# Substitutions in a nanobody directed at a Nocardioides Ltp family lipoprotein

The starting design is a 122-residue nanobody (VHH) with no reliably predicted position on its target, an Ltp family lipoprotein from Nocardioides (possibly one domain of it). All structures and effects on binding are computed, not measured.

Target sequence: MTASQENAIKSAESYLDMSGFSRQGLIDQLSSQYGDDYPRADAIFAVNHLDVDWNAEAVESAESYLDMSGFSRQGLIDQLSSQYGDQYTVAQATYAANKVGL

Starting design: QVQLVESGGGLVQAGGSLRLSCAASGLTIFKFTIGWFRQAPGKEREFVAAILKSGYTEYADSVKGRFTISRDNSKNTQYLQMNSLKPEDTAVYYCAASILDSPSDESSYQYWGQGTQVTVSS

Predicted complex (target, then binder):
Amino acid sequence: MTASQENAIKSAESYLDMSGFSRQGLIDQLSSQYGDDYPRADAIFAVNHLDVDWNAEAVESAESYLDMSGFSRQGLIDQLSSQYGDQYTVAQATYAANKVGL
Amino acid sequence: QVQLVESGGGLVQAGGSLRLSCAASGLTIFKFTIGWFRQAPGKEREFVAAILKSGYTEYADSVKGRFTISRDNSKNTQYLQMNSLKPEDTAVYYCAASILDSPSDESSYQYWGQGTQVTVSS
Repeated sequence: MTASQENAIKSAESYLDMSGFSRQGLIDQLSSQYGDDYPRADAIFAVNHLDVDWNAEAVESAESYLDMSGFSRQGLIDQLSSQYGDQYTVAQATYAANKVGL
Repeated sequence: QVQLVESGGGLVQAGGSLRLSCAASGLTIFKFTIGWFRQAPGKEREFVAAILKSGYTEYADSVKGRFTISRDNSKNTQYLQMNSLKPEDTAVYYCAASILDSPSDESSYQYWGQGTQVTVSS
């Protein structure tokens, strides 16, 4: 592994420890000029290396939303799957809504 | 509890620059939409700029190309760089945070700072 790949893995681990992330959301956080600015290929490498359970991340995010606000089932699914927000797949967002009892 | 504290406002000549800061506590800023709104005396509060969770940015037409929103994750702080300031930019500027992805909708924001005054003299 390159030093950039190793550092991207460490950064990805730190983000996942702080909160739930979708796959695309974590790649964006690592590779965006408004985030860590890793080369996108290194962000993708790091995220793939960690073999994350994205359904579990979606549940964590859903739980966080419900701790802060009420949501309808569809409202929570839309929030979790927004391309400008958390960017979970609709399937992952639906899984999370079911898991939190909506 | 979420708390947002603005700083960096002041008096500046037209054509000048200011950088506003929004320091957050009680949340991790990249998990929220962070917006800037402004209110001039006798006017309704209006949208200025926002950065969404994904890093997508949105600007009001009146500030596009002059203002730049950014984040510093290590300081849990969001910034609004204001260049080429005009007298019509004079207002109280508010930082706001939302769990929702409706950046220009003032009513979608749950948390608000107290505001910082920006005055641009001609």

Residues are numbered sequentially along each chain, not by an antibody scheme. Each trial modifies the parent sequence, the best design up to that point.

## Trial 1: T57V/S102D

Neither T57 in CDR2 nor S102 in CDR3 has assignable contacts at the start. The computed effect on binding is strongly positive, and both substitutions are kept. V57 rests against target Y34, while D102 finds no consistent partner. A nonpolar side chain plausibly suits the aromatic ring, but neither substitution is tested alone.

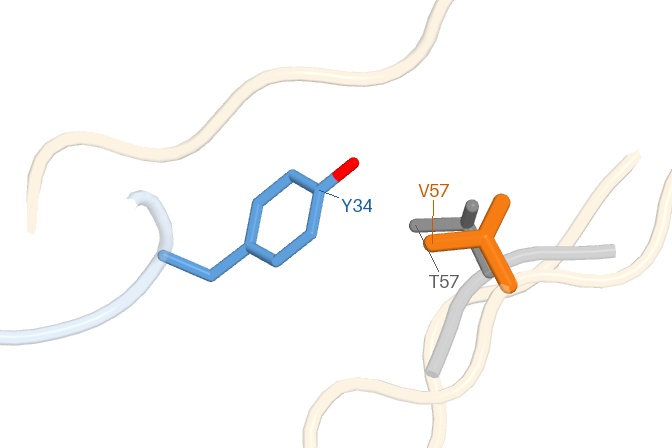
T57V beside target Y34, with the old side chain gray, the new one orange and target residues blue. The close-ups each come from a single predicted structure, whose polar contacts are dashed; the text goes by what most predictions agree on, which may be fewer bonds.

## Trial 2: G55L

G55 in CDR2 only grazes target Y34. By the model's reckoning, the variant binds more strongly than the parent sequence, and it is carried forward. L55 reaches target Q29 and S32, probably covering surface that glycine leaves open. Binder D101 also gains contact with target Y84, while binder K53 leaves target G85.

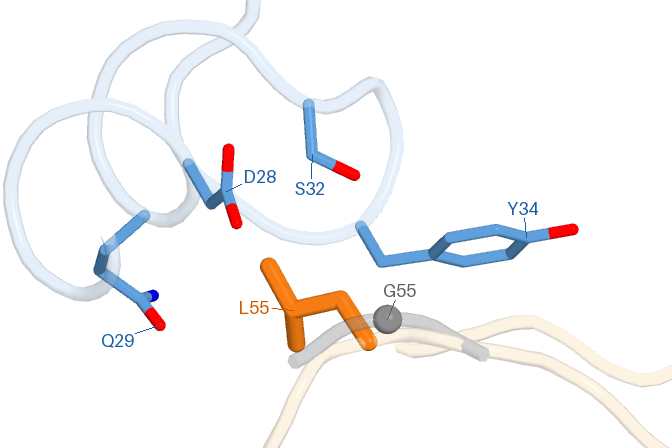
G55L with target D28, Q29, S32 and Y34.

## Trial 3: I99L/L100T

In CDR3, I99 contacts target Y65, M68 and F71 and hydrogen-bonds through its backbone to Q79; L100 also touches F71. The pair is predicted to hurt binding badly and is dropped. T100 touches target F71 and Q79, but L99 loses F71, and binder S54 loses its backbone-to-backbone bond with target Y84. Poorer nonpolar packing around F71 may be responsible.

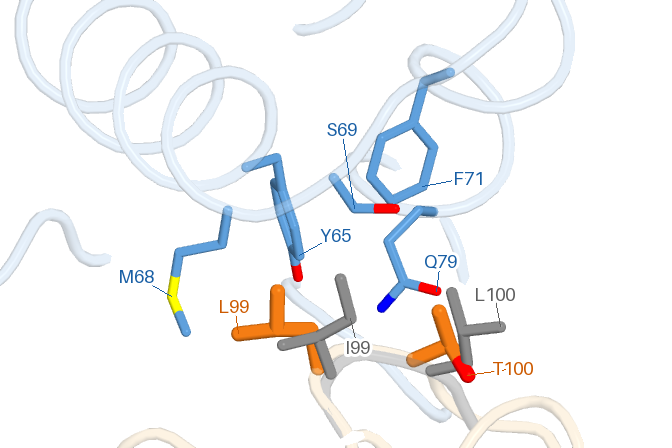
I99L/L100T with target Y65, M68, F71 and Q79.

## Trial 4: S54F/I99L

S54 in CDR2 lies against target Y84 and hydrogen-bonds to its backbone, while I99 meets target Y65, M68, F71 and Q79. With both swapped, the nanobody ends up a far weaker predicted binder, so the parent sequence stays. The variant cannot be placed reliably. Phenylalanine lacks serine's hydroxyl and may be too bulky for the same fit, though I99L could contribute.

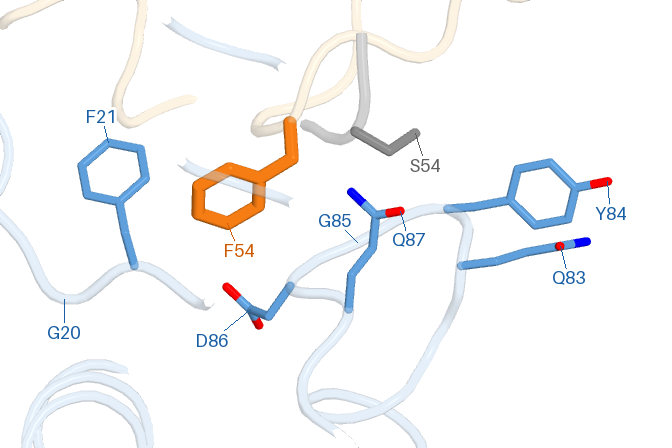
S54F with target Q83, Y84, G85 and D86.

## Trial 5: L52G/L55G

In CDR2, L52 contacts target Y84, and L55 contacts target Q29 and S32. Computed against the parent sequence, the pair is strongly negative for binding and is discarded. No dependable pose remains. Two glycines probably remove packing surface and loosen the loop.

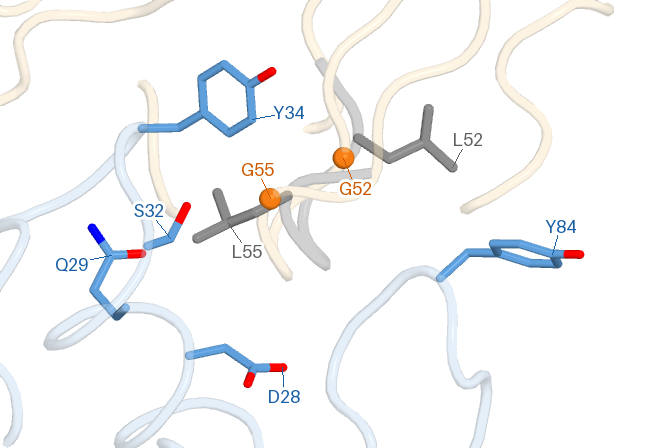
L52G/L55G with target Q29, S32, Y34 and Y84.

## Trial 6: L52W/D101N

L52 and CDR3 residue D101 both touch target Y84, and D101 hydrogen-bonds to target Q79. The model rates this variant a weaker binder, and it is not kept. W52 retains Y84, while N101 keeps the Q79 bond and adds contacts with that residue's backbone, S82 and G85. The contacts do not explain the decline.

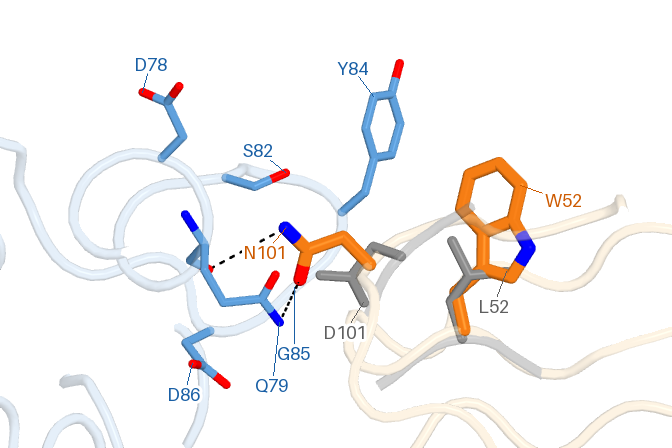
L52W/D101N with target Q79, S82, Y84 and G85.

## Trial 7: S54G/L55E

S54 bonds to the backbone of target Y84, and L55 lies against target Q29 and S32. These substitutions are expected to harm binding greatly and are set aside. G54 has no stable contact, and E55 sits against the like-charged target D28. Lost hydrogen bonds and charge repulsion may both contribute.

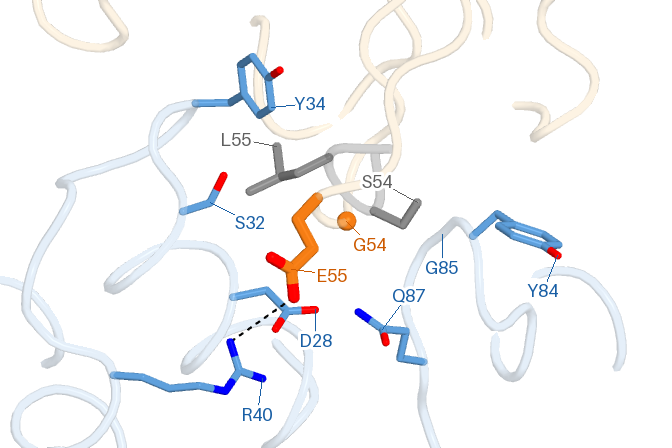
S54G/L55E with target D28, S32, Y34 and Y84.

## Trial 8: Y56D/I99L

Y56 in CDR2 contacts target Y84, and I99 sits against target Y65, M68 and F71. Swapping both gives a much weaker predicted binder, leaving the parent sequence unchanged. D56 still touches Y84, but offers no ring to pack with. L99 again misses F71, and binder S54 loses its backbone-to-backbone bond with Y84, so several losses may combine.

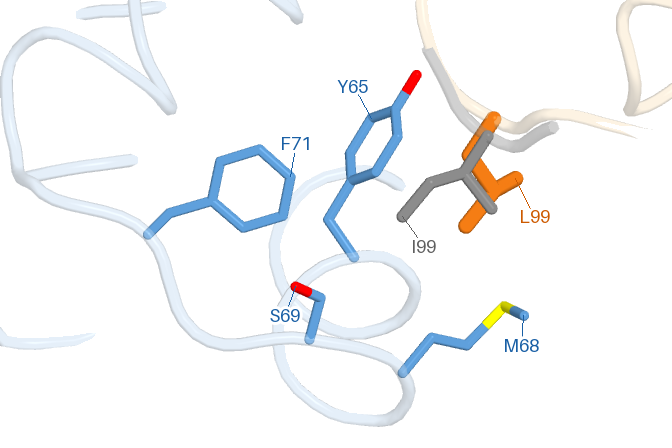
I99L with target Y65, M68, S69 and F71.

## Trial 9: L52I/S54F

L52 and S54 both contact target Y84, the serine also through hydrogen bonds. The computed effect on binding is sharply negative, and the pair is dropped. I52 stays on Y84, but F54 moves to target Q29 and bonds through its backbone to S32, while binder L55 loses Q29. The large ring appears to change how CDR2 sits.

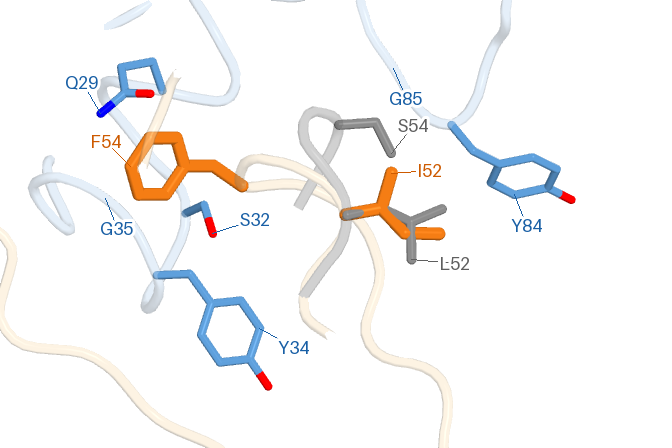
L52I/S54F with target Q29, S32, Y34 and Y84, the old binder laid onto the new pose.

## Trial 10: K31N/L52M

K31 in CDR1 touches target S19 and hydrogen-bonds to the backbone of M18; L52 contacts target Y84. According to the model, this variant binds more strongly, and it becomes the parent sequence. N31 hydrogen-bonds to S19, and M52 retains Y84. Binder K53 regains target G85, and binder L55 trades target Q29 for Y34. A shorter polar group at 31 or a more flexible chain at 52 could account for the gain.

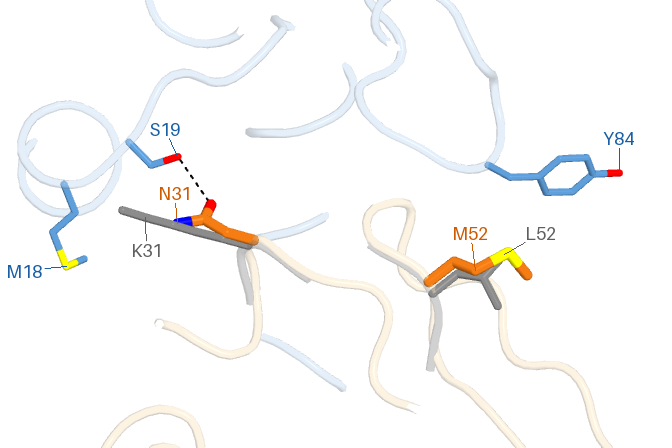
K31N/L52M with target M18, S19 and Y84.

## Trial 11: Y56G/D101H

Y56 and D101 touch target Y84, and D101 now hydrogen-bonds to target Q79, S82 and the G85 backbone. The pair is predicted to hurt binding and is not retained. G56 has no consistent partner, H101 keeps only the Q79 bond of those three, and binder L100 leaves target F71. Losing both aromatic packing and polar bonds is a plausible cause.

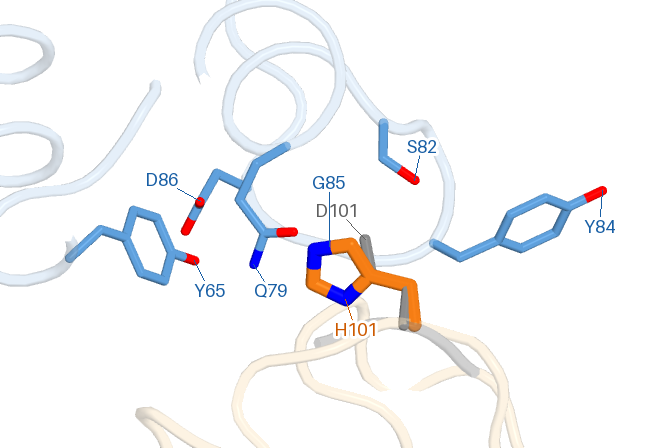
D101H with target Q79, S82, Y84 and G85.

## Trial 12: F30V/K53Y

F30 in CDR1 contacts target Y15, M18, F21 and Q29. K53 in CDR2 hydrogen-bonds to target Y65, touches G85 and forms a salt bridge with D86. With both replaced, the nanobody ends up a far weaker predicted binder, and the parent sequence stands. Its placement becomes uncertain, perhaps because valine cannot span the nonpolar patch and tyrosine cannot supply the charge.

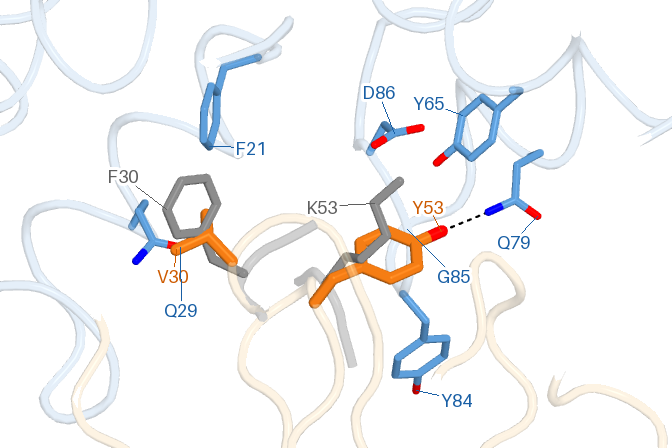
F30V/K53Y with target F21, Q29, Y65 and D86.

## Trial 13: L100W

L100 contacts target F71. The substitution is computed to be roughly neutral for binding and is not adopted. W100 touches both F71 and target Q79, while binder K53 loses its bond to target Y65 and packs closer to D86. The site apparently tolerates extra bulk without rewarding it.

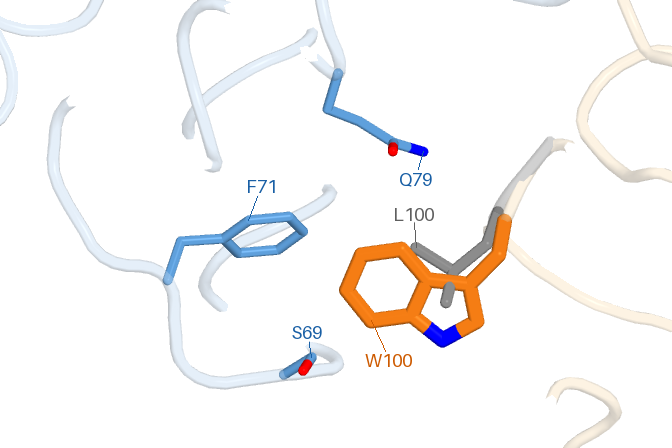
L100W with target S69, F71 and Q79.

## Trial 14: Y56K/I99T

Y56 lies against target Y84, and I99 against target Y65, M68 and F71. In the model's estimate, the variant binds far more weakly, so it is discarded. K56 keeps Y84 and bonds to the backbone of target Q83, but T99 loses F71. The new bond seemingly cannot offset losing an aromatic ring and a larger nonpolar side chain.

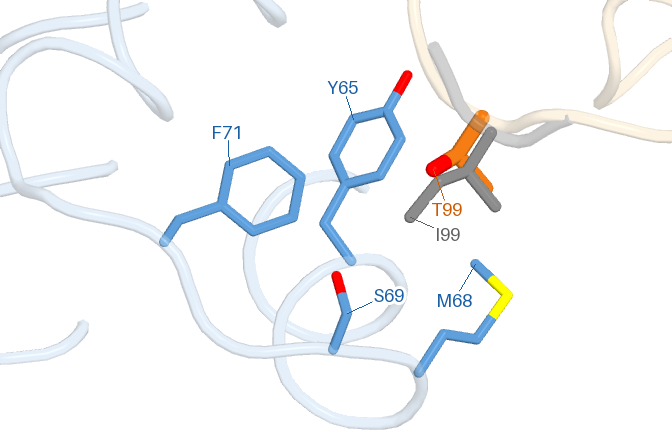
I99T with target Y65, M68, S69 and F71.

## Trial 15: K53G/L100N

K53 engages target Y65, G85 and D86, and L100 touches target F71. The changes are expected to damage binding severely and are dropped. The pose shifts: G53 has no lasting contact, N100 only brushes target Q79, and binder M52 and S54 lose their packing and hydrogen bonds, respectively, with target Y84. The salt bridge and F71 contact may together hold the loops in place.

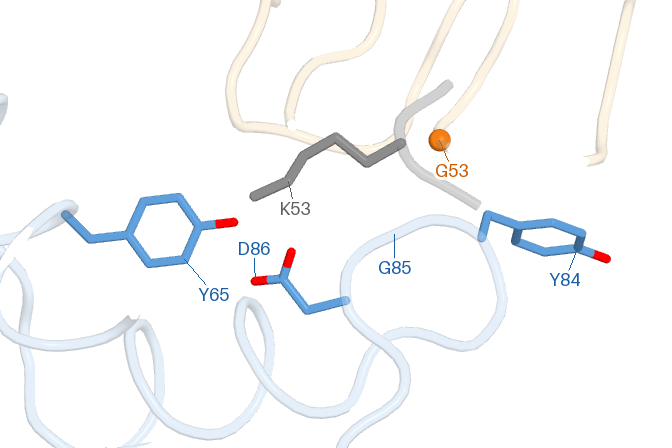
K53G with target Y65, Y84, G85 and D86.

## Trial 16: V57T/I99V

V57 contacts target Y34, and I99 contacts target Y65, M68 and F71. Swapping both yields a much weaker predicted binder, and the parent sequence is retained. T57 still touches Y34, now with a polar side chain. V99 keeps the backbone bond to target Q79 but misses F71, suggesting that isoleucine's length and branching both matter.

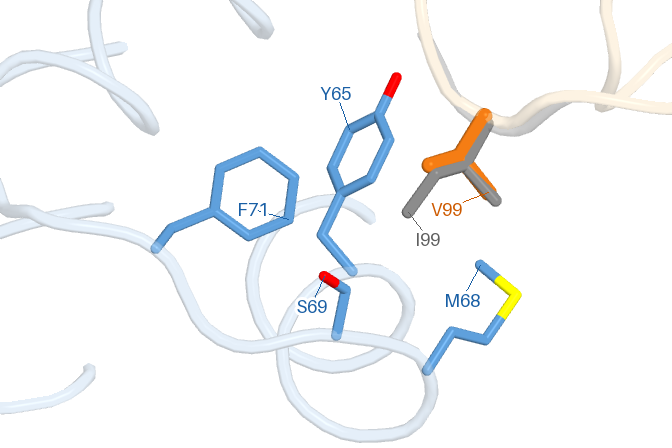
I99V with target Y65, M68, S69 and F71.

## The final design and what the target favors

The best design comes from trial 10 and carries K31N/L52M/G55L/T57V/S102D. It has a confidently modelled interface and is predicted to bind far better than the start.

Final design: QVQLVESGGGLVQAGGSLRLSCAASGLTIFNFTIGWFRQAPGKEREFVAAIMKSLYVEYADSVKGRFTISRDNSKNTQYLQMNSLKPEDTAVYYCAASILDDPSDESSYQYWGQGTQVTVSS

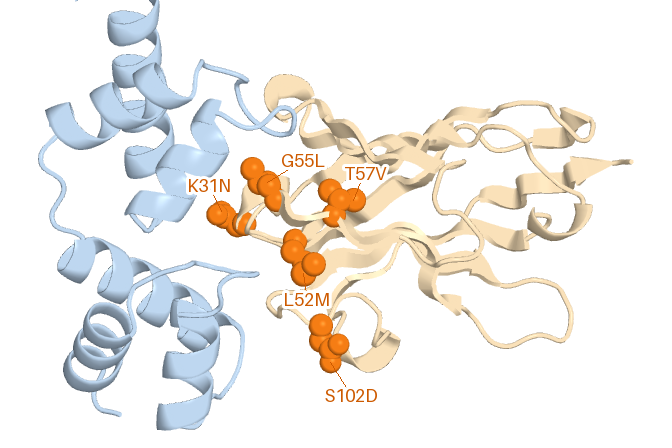
The final complex, with the target pale blue, the binder pale orange and side chains differing from the start as orange spheres.

The predictions favor a CDR2 built around the target's Y84–D86 loop: a flexible nonpolar M52, a positive K53 for D86, a small S54 that bonds to the backbone, and an aromatic Y56. Nonpolar L55 and V57 cover target Y34, alongside binder I51 and framework R71 and N73. In CDR1, they favor a large aromatic F30 against target Y15, M18 and F21, and a polar N31 beside S19.

In CDR3, the predictions favor isoleucine at 99, the only residue tried there that reaches target F71. Position 100 suits leucine or tryptophan, and D101 supplies hydrogen bonds to target Q79, S82 and G85.

They disfavor glycines at 52–56, bulk at 54, an acid at 55 near target D28, loss of the charge at 53, and small polar residues facing target F71. Most substitutions are tested in pairs, so these individual preferences remain inferences.